# Designing a minibinder against the Bacillus pheromone receptor AimR

The site addressed here, on an AimR family lysis-lysogeny pheromone receptor from Bacillus, posed a problem of mixed chemistry. Its helices presented aliphatic side chains and aromatic rings alongside tyrosine hydroxyls and positive charges, so a binder had to cover greasy surface while leaving polar groups with partners or access to water.

The target, possibly a single domain of the receptor, had this sequence: MCGKALLYIVTGEKEKAATILRKYEKENGSLSPMKLCYLGIALEDRKLLEKSIELFYSQGCKFYSYLPRKILVYINKNGIIYKGDTK

The starting minibinder, 63 residues long, had this sequence: MRNLVRRVVKRLLSKHGIYSPIFTMFVVEVILDRVEELAERNGSFPSDSTVIRIIEKFISDIL

Here is the predicted structure of the unmutated complex.
């Protein structure tokens, strides 16, 4: 599940990534902090990335929170993650 | 240590079809931060095999 969303994100298919993540949320009632991180990337929504950090931290997974933190720093510095071929 | 992490992360992500340099950079930096944290706590850098296991676990968990 996470891998498919990430694949869509890195290939520039953000709408597809958001669609499968929202579908998963609807079917399961919630998103894990990792899926929430990927949804934040797909929608370029800083608030979702911040929530991902909070959830990782509250679950005792501080190490994993470093990923959405790095992404958030990148977005704040560059404005977006994706340009052209989504690298 | 940086070169090891970069090579292993790149290899494992490419194994799953992920070739994005930007995303690879995110993962590499996360792992290096973890390695530095462990080095500070334990007084020595973790072995290469330990770092590889950390990378494998992390990548498995994010995919």
């Amino acid at each position: 599940m996470c891998g498919k969303a990430l694949l869509y994100i890195v290939t520039g298919e953000k709408e597809k990534a958001a669609t499968i993540l929202r579908k998963y949320e609807k079917e399961n009632g919630s998103l894990s902090p990792m899926k929430l991180c990927y949804l934040g990337i797909a929608l370029e929504d800083r608030k979702l990335l911040e929530k991902s950090i909070e959830l990782f931290y509250s679950q005792g997974c501080k190490f994993y929170s470093y990923l959405p933190r790095k992404i958030l720093v990148y977005i704040n510095k560059n404005g977006i993650i994706y340009k052209g071929d989504t690298k | 240590m940086r070169n090891l992490v970069r090579r292993v992360v790149k290899r494992l992500l490419s194994k799953h079809g992920i070739y994005s340099p930007i995303f690879t950079m995110f993962v590499v930096e996360v792992i290096l931060d973890r390695v530095e944290e462990l080095a500070e706590r334990n007084g020595s850098f973790p072995s290469d095999s330990t770092v590889i296991r950390i990378i494998e676990k992390f990548i498995s968990d994010i995919l």

All structures and outcomes below were computed, and experiments might tell a different story.

In the starting model, the binder's second helix lay along target F63, Y66, L67, K70 and Y74. The loop before it met target L6 and V10, while the third helix reached target M34, Y38, F63, Y64 and L67. Every mutation below was made in the binder, and each variant was built on, and compared with, the best design so far.

Variant 1. V30A, in the second helix, was computed to be unfavorable. Valine had rested against target F63, Y66 and L67, whereas alanine reached only Y66. Removing two methyl groups probably left this hydrophobic patch underfilled, and new contacts from binder F26 and R34 did not make up for it.

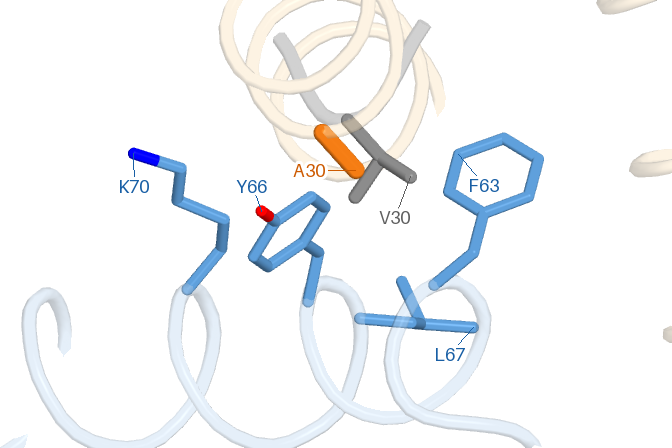
V30A beside target F63, Y66, L67 and K70, with the old side chain gray, the new one orange and target residues blue. These views use one predicted model apiece and draw its polar contacts as dashes; only those that persist from model to model count as bonds in the text.

Variant 2. I22L, F26L and D33E, all in the second helix, together outperformed the starting design in silico and were carried forward. Binder position 22 still met target Y74, while L26 kept target K70 but gave up I71 and Y74. The longer acid at 33 added a salt bridge with target R69 to the one with K70, and binder S20 gained a hydrogen bond to target D85. Better charge pairing may have helped, although no mutation was tested alone.

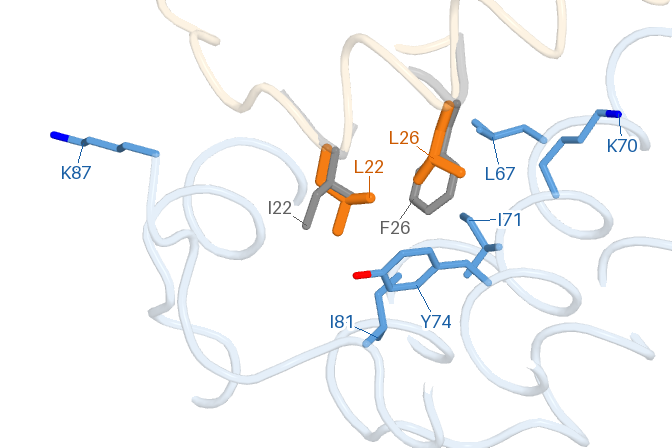
F26L and I22L near target L67, K70, I71, Y74, I81 and K87.

Variant 3. Pairing V30L with D61N in the third helix was computed to be strongly unfavorable. V30 had sat against target F63, Y66 and L67, and D61 had hydrogen-bonded to target Y64. The variant could not be placed reliably on the target, so crowding by leucine or a poorer hydrogen bond from asparagine remained conjectures.

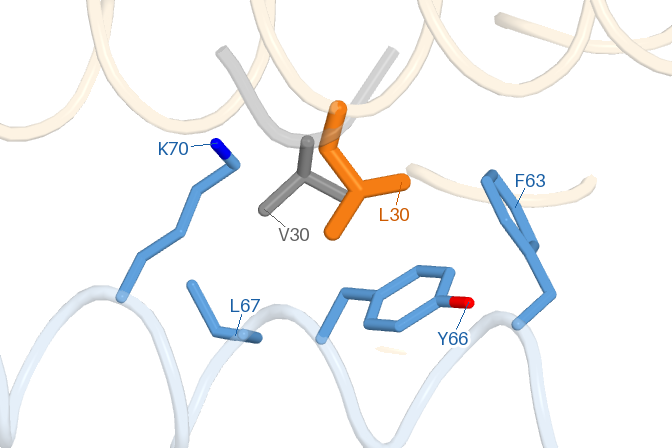
V30L with target F63, Y66, L67 and K70.

Variant 4. V30I alone underperformed by a wide margin in silico. Isoleucine kept valine's partners and also touched target K70, but binder E29, I31 and E33 lost their packing against target K70, F63 and Y66, respectively. One extra carbon may have been enough to wedge the neighboring helix surface away from the target.

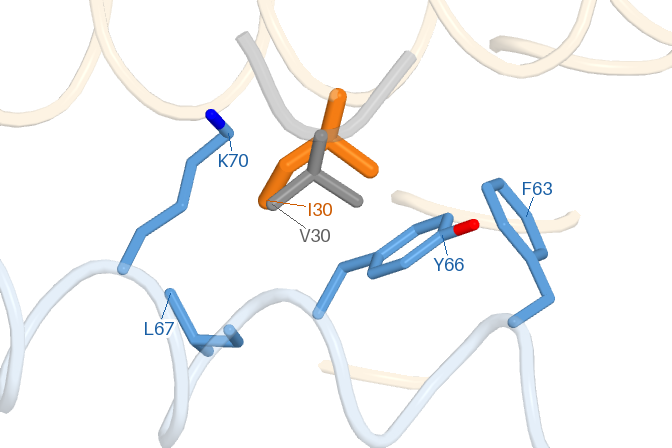
V30I among target F63, Y66, L67 and K70.

Variant 5. E33M and E37F, which made two second-helix acids hydrophobic, were computed to be highly unfavorable. Methionine stayed against target Y66 but could not form the salt bridges to R69 and K70. Phenylalanine found no lasting partner, where glutamate had paired with target K62 and hydrogen-bonded to Y66. This basic edge of the site appeared to prefer carboxylates.

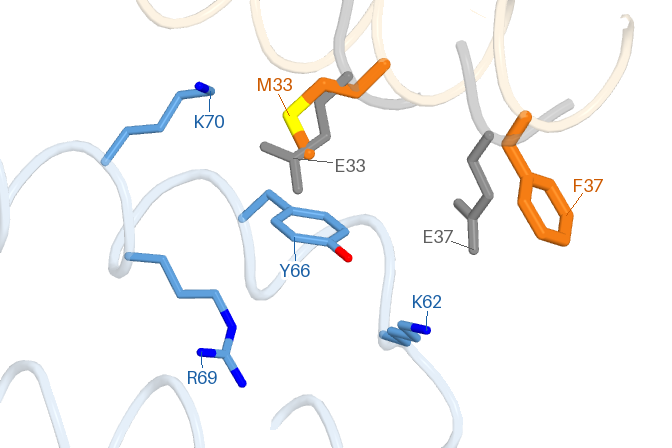
E33M and E37F opposite target K62, Y66, R69 and K70.

Variant 6. With L63A at its C-terminus, the binder outperformed the best design so far in silico and replaced it. Alanine gave up packing against target G3 but preserved the hydrogen bond between their backbones. Elsewhere, binder F23 gained packing and a backbone hydrogen bond with target Y82, and binder E33 settled against target K70. A smaller terminal residue perhaps let the whole binder seat more comfortably.

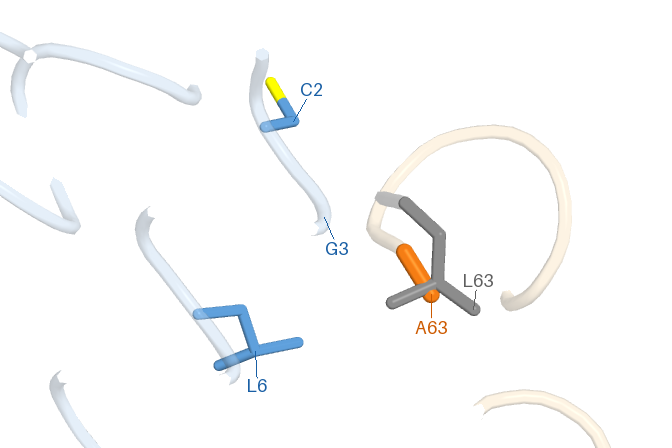
L63A next to target C2, G3 and L6.

Variant 7. The combination of I18V in the loop with F23M and E37D in the second helix underperformed severely in silico. I18 and F23 had both covered target L6 and V10, with F23 also reaching L67 and Y82, and E37 had engaged target K62 and Y66. No trustworthy model of the complex emerged, so contacts could not show which mutation was responsible.

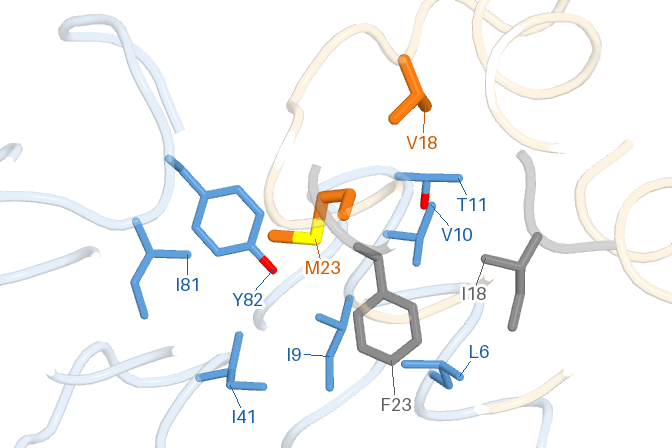
F23M and I18V with nearby target residues, including L6, V10, I81 and Y82.

Variant 8. L22S, near the start of the second helix, was computed to be very unfavorable. Leucine had nestled against target Y74, I81 and Y82. Serine kept Y82 and formed hydrogen bonds with it and with target D85, but the Y74 and I81 contacts vanished, and binder F23 lost its hold on Y82. The new hydrogen bonds, which must compete with water, apparently could not repay the lost hydrophobic burial.

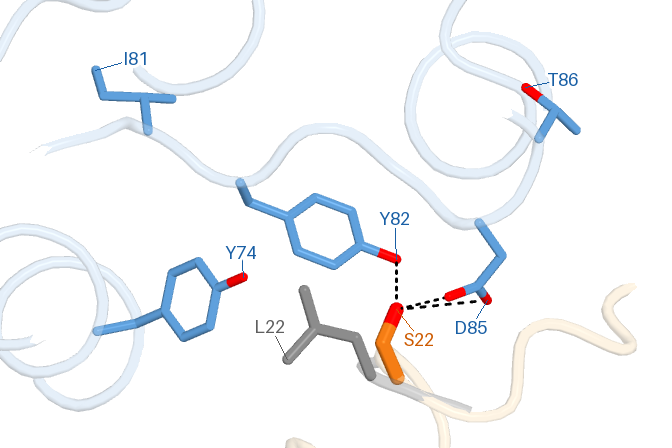
L22S amid target Y74, I81, Y82, D85 and T86.

Variant 9. I18V, this time with M25R in the second helix, was computed to be favorable, and both mutations were kept. Valine covered target L6 and V10 as isoleucine had. Arginine only grazed target Y74, where methionine had had no regular partner, and binder F23 stopped packing against target Y82. These contacts did not explain the gain, though a charged residue generally suits an exposed position.

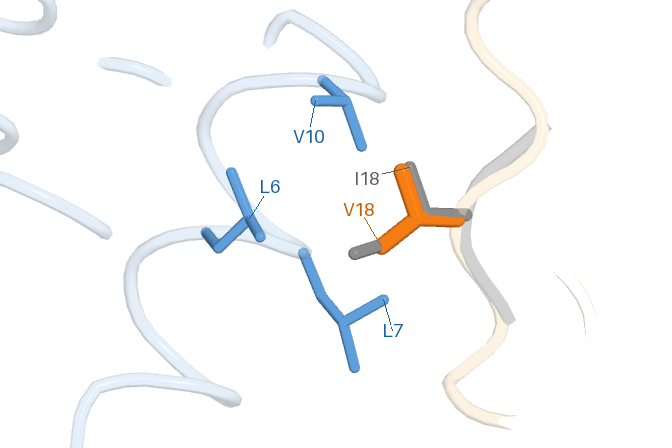
I18V alongside target L6, L7 and V10.

Variant 10. E29Q in the second helix and I62Y in the third greatly underperformed in silico. E29 had lain against target K70, while I62 had touched target M34 and made a backbone hydrogen bond to Y38. The new binding arrangement was too uncertain to interpret. Losing a charge near lysine or adding a bulky ring could each have contributed.

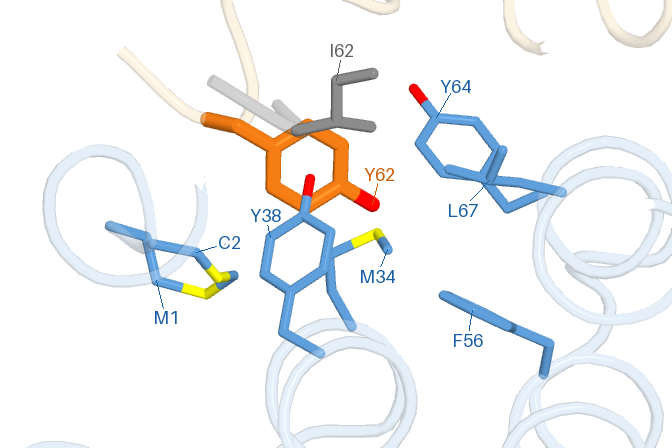
I62Y, with the variant laid onto the earlier design's pose, near target M34, Y38, F56, Y64 and L67.

Variant 11. On its own, E37D outperformed the best design so far in silico and was adopted. The shorter acid retained the hydrogen bond to target Y66 but lost the salt bridge with target K62, so the contacts offered no clear reason for the gain. With I18V and E37D now both accepted, F23M became the likeliest culprit in variant 7, although the surrounding sequence differed.

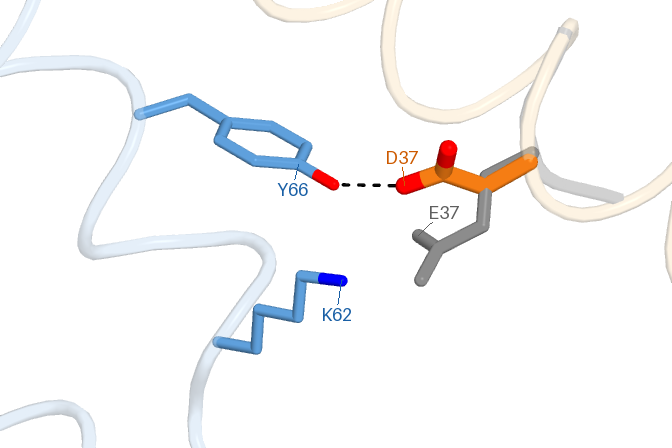
E37D facing target K62 and Y66.

Variant 12. S14R, in the first helix, was computed to be unfavorable. Neither serine nor arginine made a persistent contact with the target. Nearby, binder V18 shifted from target V10 to L7, which suggested an indirect effect on the loop without establishing a cause.

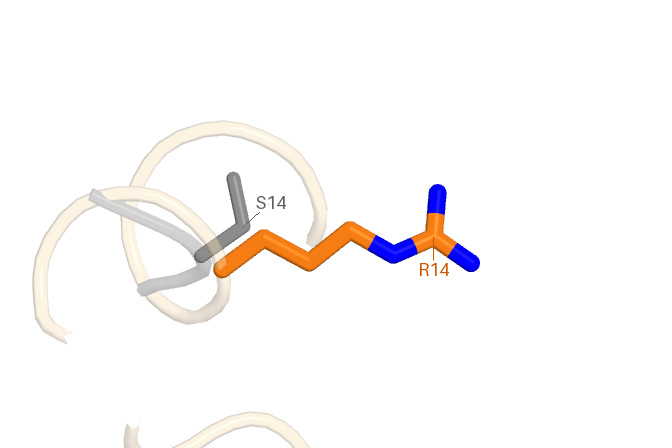
S14R, with no target residue close enough to be drawn.

Variant 13. A variant carrying D37N, F58I and I62F underperformed heavily in silico. Beforehand, D37 had hydrogen-bonded to target Y66, F58 in the third helix had spanned target F63, Y64 and L67, and I62 had met target M34. Afterward, the binder had no dependable placement. Reshaping two neighboring hydrophobic residues may have spoiled the third helix's fit, but the lost charge could also have mattered.

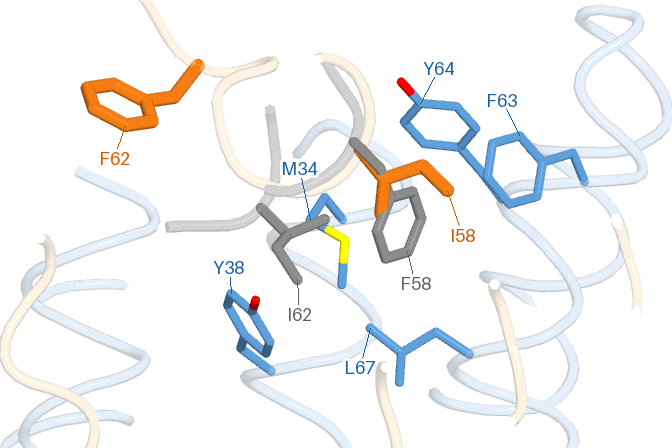
I62F and F58I, with the variant superimposed on the earlier design's pose, beside target M34, Y38, F63, Y64 and L67.

Variant 14. Together, E33H, R34E and F58V were computed to be strongly unfavorable. Histidine stayed on target Y66 without the salt bridge to K70, E34 still touched target F63, and valine kept target F63 and Y64 but fell short of L67. Binder L22 and I31 also lost contacts. Both the missing charge pair and the smaller side chain at 58 were plausible causes.

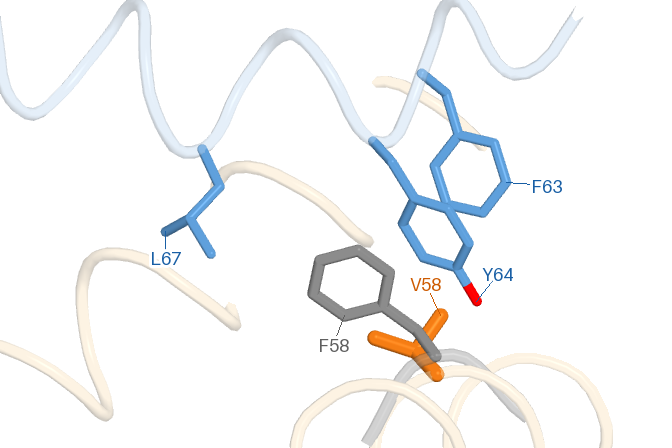
F58V against target F63, Y64 and L67.

Variant 15. V18I and S20W in the loop, combined with I62W, underperformed by a large margin in silico. All three residues touched more of the target: I18 added L7, W20 added L6, I9 and I81, and W62 added C37, F56, L67 and P68. However, serine's hydrogen bonds to target Y82 and the K87 backbone disappeared, and binder L22, F23 and L26 lost their packing against target Y82, V10 and K70, respectively. The large rings may have won their contacts by displacing the second helix.

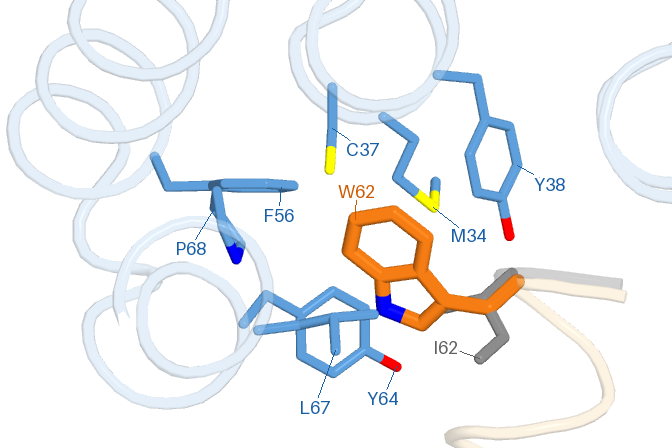
I62W surrounded by target M34, C37, Y38, F56, Y64, L67 and P68.

Variant 16. The pair F23L and E33D was computed to be unfavorable. Phenylalanine had bridged target L6, V10 and L67 and made a backbone hydrogen bond to Y82, whereas leucine reached only L6. Aspartate preserved the contacts with target Y66 and K70. The missing ring therefore looked the likelier cause, though the shorter acid could not be excluded.

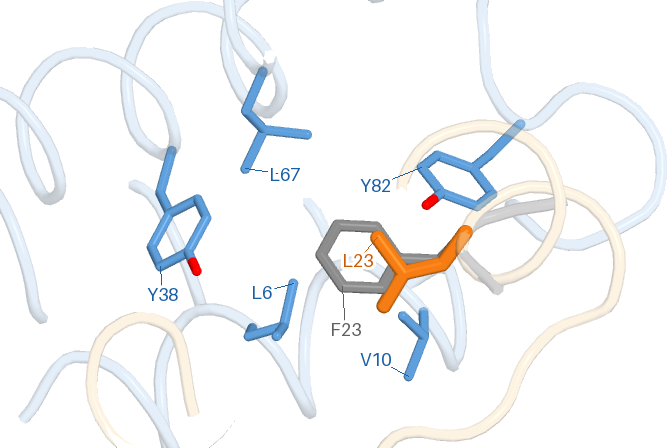
F23L near target L6, V10, Y38, L67 and Y82.

Variant 17. Three second-helix mutations, R25K, E33H and E40Q, sharply underperformed in silico. Positions 25 and 40 had little or no contact with the target before or after. Histidine exchanged the salt bridge with target K70 for a hydrogen bond to target Y66, while binder D37 lost its own bond to that tyrosine. The result again pointed toward an acid at 33, without isolating it.

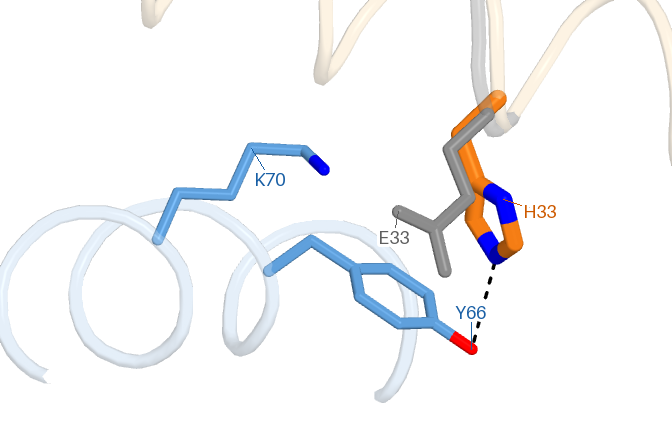
E33H beside target Y66 and K70.

Variant 18. F23M, L26Y and the reversion A63L were computed to be highly unfavorable. Tyrosine reached target I71 and Y74, as the original phenylalanine at 26 had, and leucine again leaned on target G3. Methionine, however, held only target L6, losing V10, L67 and Y82. The restored contacts seemed a poor exchange for the ring at 23, and the added bulk may itself have been a burden.

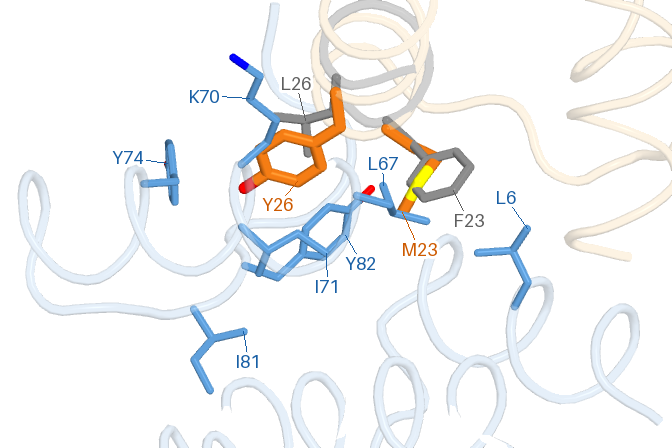
F23M and L26Y with target L6, L67, K70, I71, Y74, I81 and Y82.

Variant 19. With L26H, E29W and R34E along its second helix, the binder greatly underperformed in silico. L26 and E29 had flanked target K70, and R34 had rested on target F63. The prediction gave no credible complex, so disrupted packing around the lysine was only one possible explanation.

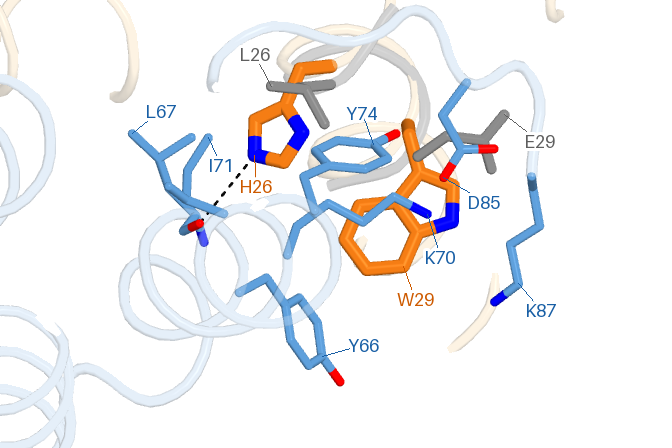
L26H and E29W near target residues including Y66, L67, K70, I71 and Y74.

The best design overall was variant 11, which carried I18V, I22L, M25R, F26L, D33E, E37D and L63A. It far outperformed the starting design in silico, and its interface was predicted with confidence.

Its sequence was: MRNLVRRVVKRLLSKHGVYSPLFTRLVVEVILERVEDLAERNGSFPSDSTVIRIIEKFISDIA

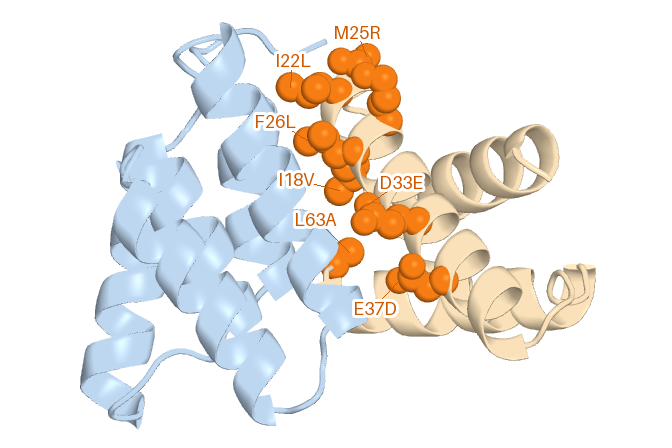
The final complex, with the target pale blue, the binder pale orange and the side chains that differ from the start shown as orange spheres.

Against this target, the predictions favored a closely fitted hydrophobic center. Binder V30 sat against target F63, Y66, L67 and K70, and both a smaller and a larger residue fared worse as single mutations. Binder L22 covered target Y74, I81 and Y82, where serine was a poor substitute. The evidence from combined mutations was less direct, but it supported phenylalanine at 23 to span target L6, V10 and L67, phenylalanine at 58 to span target F63, Y64 and L67, and isoleucine at 62 beside target M34.

Around that center, the predictions favored polar partners and modest side chains on the binder: glutamate at 33 for target K70, aspartate at 37 for target Y66, serine at 20 for target Y82 and K87, and alanine at the C-terminus. They argued against removing the acid at 33, giving up the rings at 23 and 58, or introducing bulky aromatics at 20, 26, 29, 37 or 62, even where those touched more of the target.